# Mutating a minibinder against an FMN-binding protein

A tryptophan in a target loop offers a binder both a broad ring to lean on and a hydrogen-bond donor. It belongs to a pyridoxamine 5'-phosphate oxidase-related FMN-binding protein from Actinomycetes, paired here with an 86-residue minibinder. All structures and outcomes below are a model's predictions, plausible but untested by experiment.

Target sequence: MSALPKELRDLIESGPIAHLSTTNANGSPQVSAIWIGLDGDDVVSGHLGWRTKLRNIERDPRVVLSFDAPRRPGVFLAEHAVLRCHATLEHTGRAWDLLDRLAKVYLGPEQTFPAPRAEGWIARYRVDRVGGVGPWTA

Starting binder: NYEEKASKAVRDYQALYGDISPSFYRKLFRIALAALSGGNPWSVLQEAMAEAKAASDDDDDDDVLDELEELDSAFLPILVLARKFQ

Predicted structure:
Amino acid sequence: MSALPKELRDLIESGPIAHLSTTNANGSPQVSAIWIGLDGDDVVSGHLGWRTKLRNIERDPRVVLSFDAPRRPGVFLAEHAVLRCHATLEHTGRAWDLLDRLAKVYLGPEQTFPAPRAEGWIARYRVDRVGGVGPWTA
Amino acid sequence: NYEEKASKAVRDYQALYGDISPSFYRKLFRIALAALSGGNPWSVLQEAMAEAKAASDDDDDDDVLDELEELDSAFLPILVLARKFQ
Repeated sequence: MSALPKELRDLIESGPIAHLSTTNANGSPQVSAIWIGLDGDDVVSGHLGWRTKLRNIERDPRVVLSFDAPRRPGVFLAEHAVLRCHATLEHTGRAWDLLDRLAKVYLGPEQTFPAPRAEGWIARYRVDRVGGVGPWTA
Repeated sequence: NYEEKASKAVRDYQALYGDISPSFYRKLFRIALAALSGGNPWSVLQEAMAEAKAASDDDDDDDVLDELEELDSAFLPILVLARKFQ
């Protein structure tokens, strides 16, 4: 399925803190917190520093994203998404613009990303499989 | 006040991600406080990273790289958690 379910798109756009799992050079897992957004059917994240998570993606593009949905009264299982993805990186000044767009979602509509404009990286996640608990798992 | 709110943001971070060292707590507190008080949390993050680098003569030290990664990873969550108290 190439299109993401509507409920998953809504969740991604609601500003959940996502956890990105990558593979270190020695094969061990690495997990870090990121902001995510959508660009078409791809998930995207912006980065201003060249950190281990990006070096890991460059070496092995197979990654997992996980993020929670808000708890709903009367729902026993905590809803969440688990996305198995292939990631690509682009070095671009547009990384700051993505972070600024996301700052309006995560911090509030009048907010700007609190860093000076700079070149950075956009990670683009092609979603291969959708899992977790929620309406997006059908 | 902003200091009480910053402490709450860092405690919420600990509730989500586990206990952190007193040193790391103070760095996150400074970032949260800057975000709440209209300061510059990015500048505070850069100061914290510089302090971590200054503790070692070798910027390629695995412990330094790990601390830089931890600070980088905590920045976005701490901004969100601090925002809850504005």

The binder makes most of its contacts through helix 4. Its E69 and D72 face the target's basic patch at R51 and K53, while its L76, L79 and V80 cover a hydrophobic surface around that tryptophan, W35. Helix 3 adds P41, W42 and M49, and helix 1 adds Y17.

1. Is L to P at position 68 bad news for binding? No, the prediction is good news, and the mutation is carried forward. In helix 4, L68 only grazes the target's R51, and proline makes no lasting contact. Some neighbouring contacts disappear, including the salt bridge from binder D72 to target K53, so the contacts do not explain the gain.

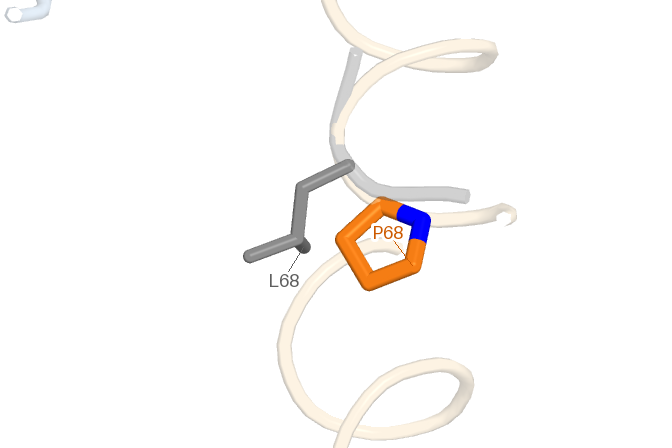
L to P at position 68, with the old side chain gray and the new one orange; target residues, in close-ups that include them, are blue. Dashes in these pictures mark polar contacts in a single prediction; the text follows the consensus of the predictions, so the two can differ.

2. Does D to L at position 63 impair binding? No, predicted binding is left intact, and the best design so far keeps D63. Neither side chain at this loop position engages the target steadily, which may be why losing the charge matters so little.

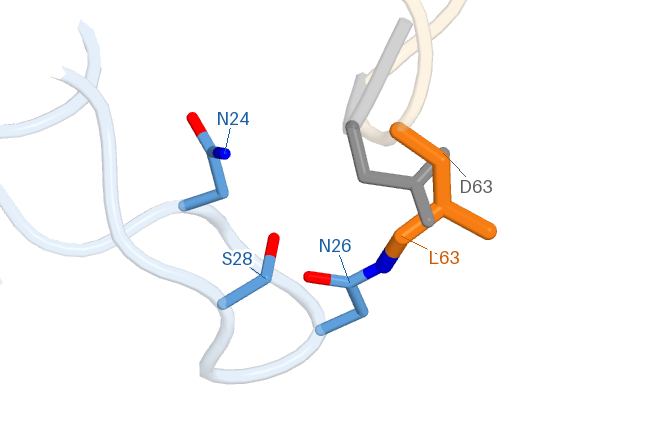
D to L at position 63, with target residues N24, N26 and S28.

3. Does P to V at position 77 reduce binding? No, it increases predicted binding, and this mutant becomes the best design so far. In helix 4, proline rests on the target's A33, whereas valine meets its I17. The binder's E69 also shifts, giving up contacts with target R51, T52 and R55 for hydrogen bonds to Q30 and the K53 backbone. The new hydrophobic contact may help, as may restoring the backbone hydrogen-bond donor that proline denies a helix.

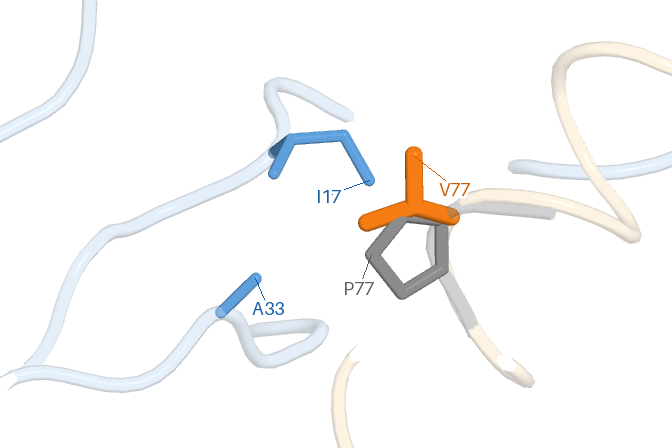
P to V at position 77, with target residues I17 and A33.

4. Is R to K at position 83 bad news? No, in the model it is neither good nor bad, and R83 stays. Lysine loses this helix 4 residue's hydrogen bond to the backbone of target Y106 but still lies against L107, suggesting that the bond is dispensable.

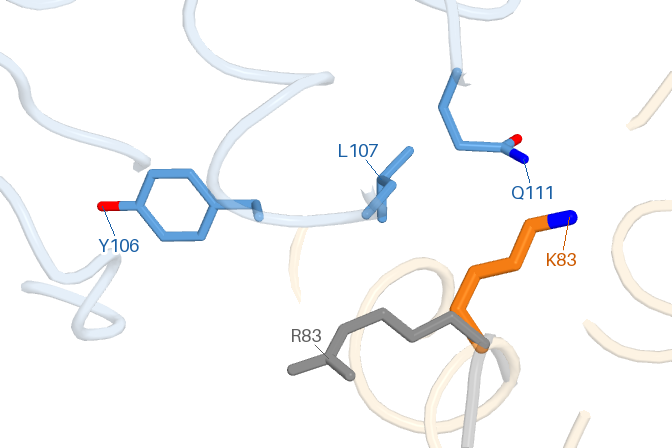
R to K at position 83, with target residues Y106, L107 and Q111.

5. Does E to Q at position 47 impair binding? No, binding is expected to remain intact, and E47 is retained. Neither the acid nor the amide holds a contact with the target from this part of helix 3.

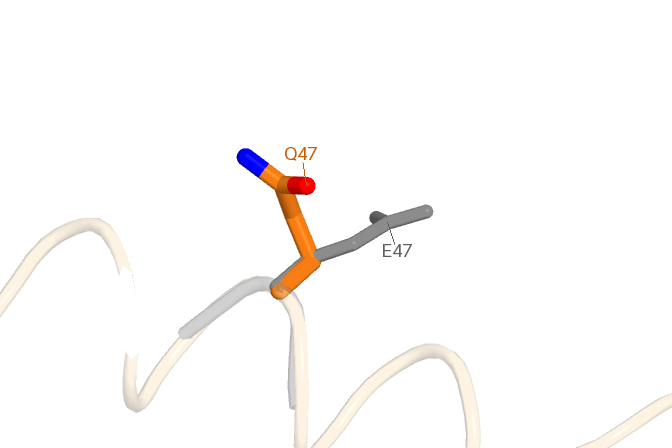
E to Q at position 47 of the binder.

6. Does A to G at position 15 reduce binding? No, modelled binding holds, and A15 stays. This helix 1 position has no regular target partner with either residue. Elsewhere, binder R83 gains contacts with the target's Q111 and L107 backbone, while binder M49 leaves target R51, with no evident net effect.

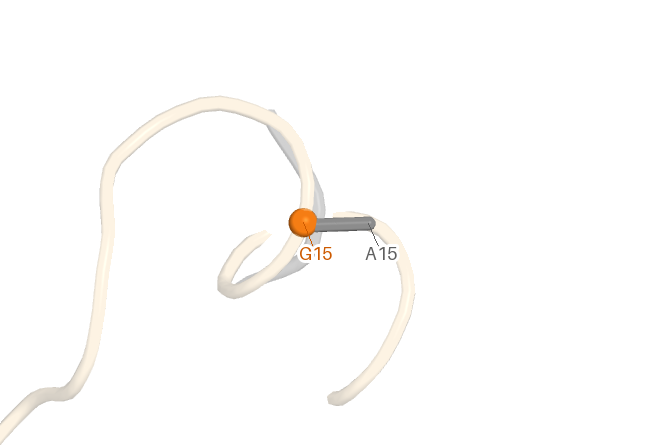
A to G at position 15 of the binder.

7. Is S to F at position 73 bad news for the binder? Yes, predicted binding is worse, and the mutant is dropped. From helix 4, serine touches the target's A33 and hydrogen-bonds to its backbone. Phenylalanine spreads over target H19, V31, S32 and A33 but cannot make that bond. Binder D72 and V80 gain contacts, while E69 loses packing against target Q30 and K53 and its bond to the K53 backbone. A small polar side chain probably fits this strand better than a bulky ring.

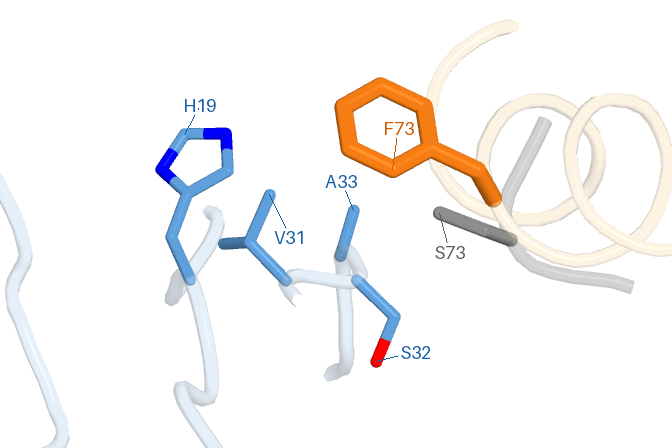
S to F at position 73, with target residues H19, V31, S32 and A33.

8. Does I to V at position 78 impair binding? No, computed binding is much the same, so I78 remains. Although it sits in helix 4 between interface residues, neither side chain settles against the target, so trimming a carbon probably costs the interface nothing.

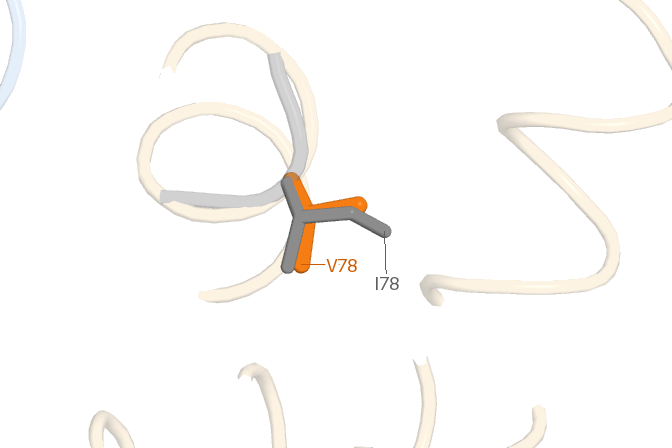
I to V at position 78 of the binder.

9. Does L to F at position 76 reduce binding? No, predicted binding holds, and L76 is kept. Both helix 4 residues nestle against the target's W35 and F113 and hydrogen-bond to W35 through their backbone. The ring trades target I34 for L99, and nearby contacts shuffle, with binder F75 now reaching target F113. This hydrophobic patch seems to have room for either shape.

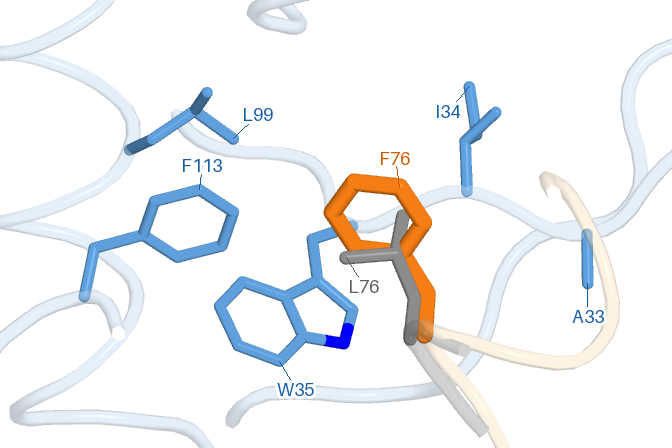
L to F at position 76, with target residues A33, I34, W35, L99 and F113.

10. Is S to T at position 37 bad news for binding? No, the prediction is neutral, and S37 stays. Neither residue makes a persistent target contact from helix 2. Binder R83 picks up interactions, including a salt bridge to target E110, without apparent benefit.

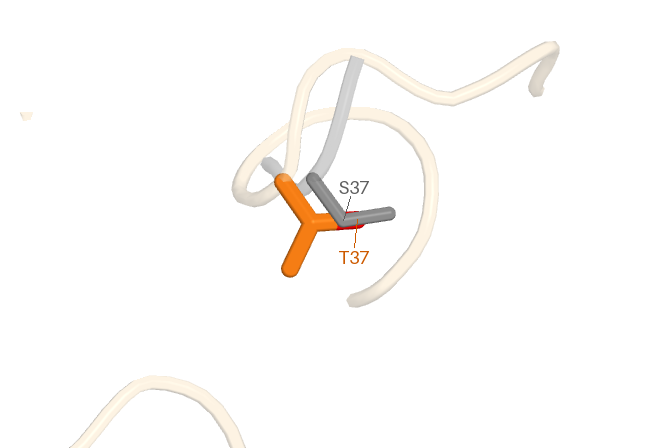
S to T at position 37 of the binder.

11. Does R to V at position 83 impair binding? No, the model leaves binding intact, and R83 remains. Valine gives up the hydrogen bond to the target's Y106 backbone and lies against L107 and Q111, while binder E69 and S73 lose some packing. Arginine, lysine and valine all touch target L107, so that contact may matter more than a positive charge.

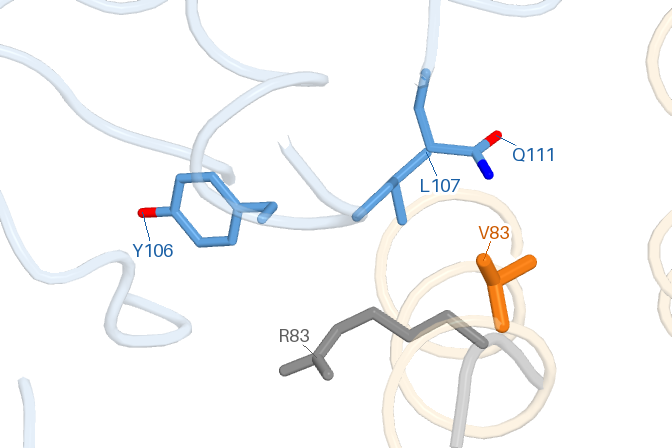
R to V at position 83, with target residues Y106, L107 and Q111.

12. Does W to M at position 42 reduce binding? Yes, it greatly reduces predicted binding, and W42 is retained. From helix 3, tryptophan spans the target's loop residues L48, A115 and P116. With methionine, the binder cannot be placed reliably on the target, so its new contacts are unknown. A thin, flexible chain probably cannot replace the broad, rigid ring as an anchor.

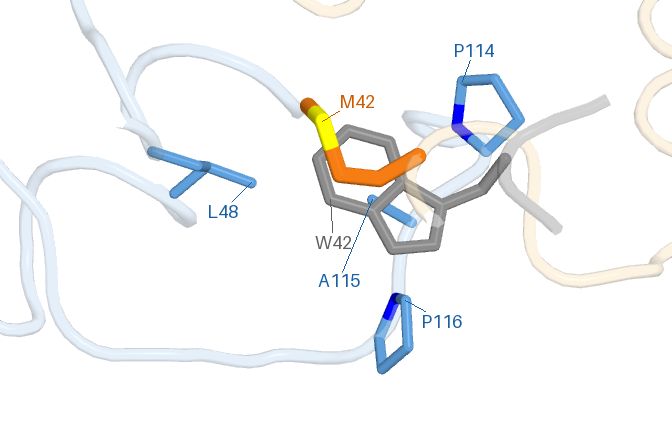
W to M at position 42, with the mutant laid onto the earlier design's pose beside target residues L48, P114, A115 and P116.

13. Is M to Y at position 49 bad news? No, it is predicted to be neither good nor bad, and M49 stays. Methionine in helix 3 leans on the target's R51, whereas tyrosine hydrogen-bonds to it. Arginine has both a carbon chain and a polar tip, which may let it suit either partner.

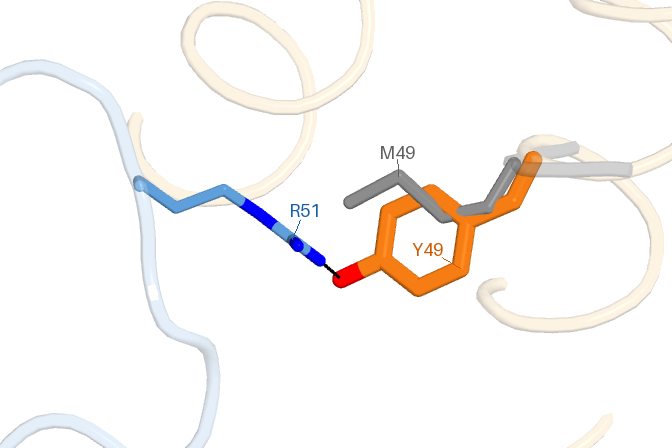
M to Y at position 49, with target residue R51.

14. Does M to D at position 49 impair binding? No, computed binding is preserved, and M49 again remains. Aspartate replaces the packing against target R51 with a salt bridge. Since nonpolar, aromatic and acidic residues fare alike, this position probably contributes little.

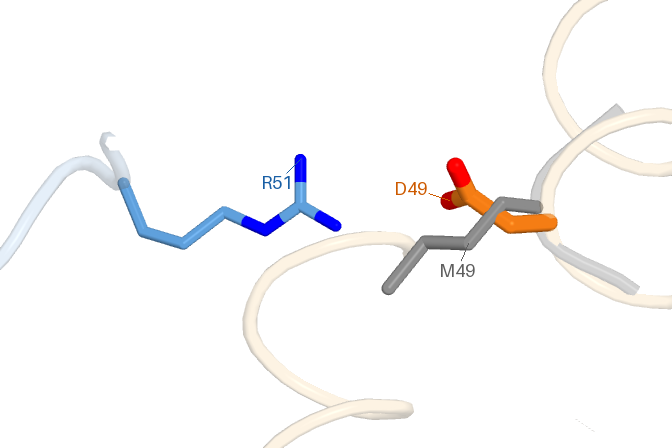
M to D at position 49, with target residue R51.

15. Does D to P at position 59 reduce binding? No, binding is expected to hold, and D59 is kept. Neither residue stays in touch with the target, and the binder's loop appears to tolerate proline's stiffness. Binder R83 gains a hydrogen bond to the target's L107 backbone, to no clear advantage.

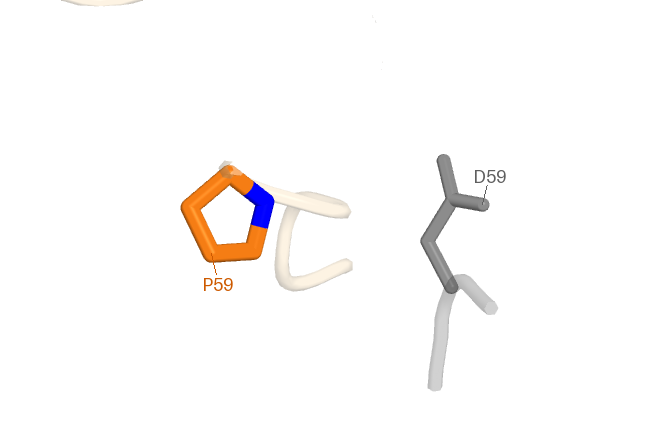
D to P at position 59, with the old binder laid onto the new pose.

16. Is K to E at position 53 bad news for binding? No, the prediction hardly moves, and the binder keeps its lysine. That helix 3 residue has no stable target contact, and glutamate only brushes the target's R51, perhaps too lightly for the opposite charges to help.

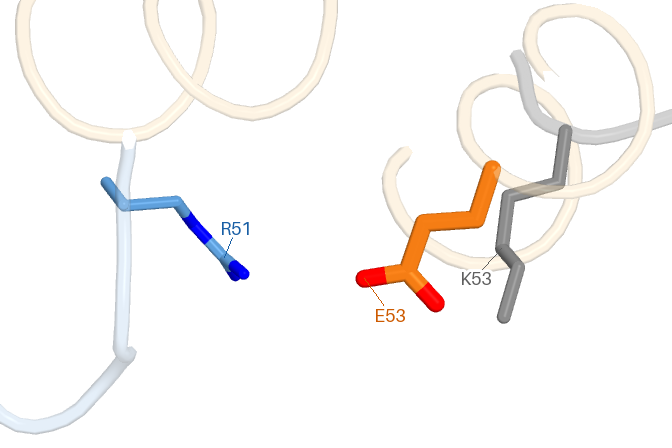
K to E at position 53 of the binder, with target residue R51.

The best design overall carries L to P at position 68 and P to V at position 77. It is predicted to bind far better than the starting design, and its interface is modelled with confidence.

Final binder: NYEEKASKAVRDYQALYGDISPSFYRKLFRIALAALSGGNPWSVLQEAMAEAKAASDDDDDDDVLDEPEELDSAFLVILVLARKFQ

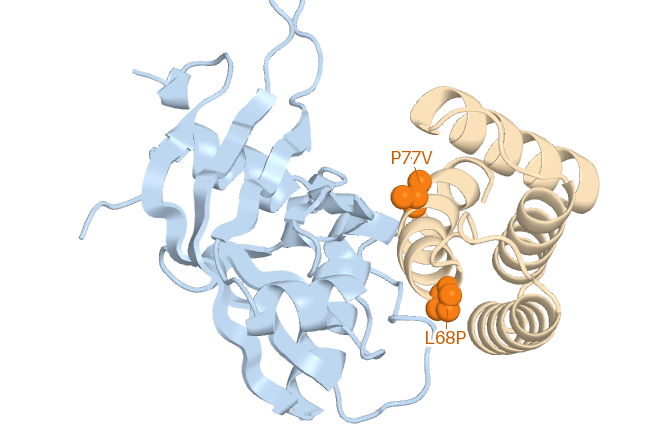
The final complex, with the target pale blue, the binder pale orange and the side chains that differ from the start as orange spheres.

The predictions favor a broad aromatic anchor at binder position 42, where tryptophan covers the target's L48, A115 and P116. They also favor a hydrophobic face on helix 4: leucine or phenylalanine at 76 against target W35 and F113, and valine at 77 against target I17. The binder's L79 and V80 complete that face, and its Y17 and P41 meet target H19 and P114 respectively, though none of these is tested by mutation.

On the polar side, the favored design keeps acidic E69 and D72 against the target's K53 and R51, and a small hydrogen-bonding serine at 73 beside the target's A33 backbone. Proline is preferred to leucine at binder position 68 for reasons that remain unclear, while positions 49 and 83 accept varied chemistry. The predictions argue against replacing the ring at 42 with a slim chain, putting a bulky ring at 73, or leaving proline at 77.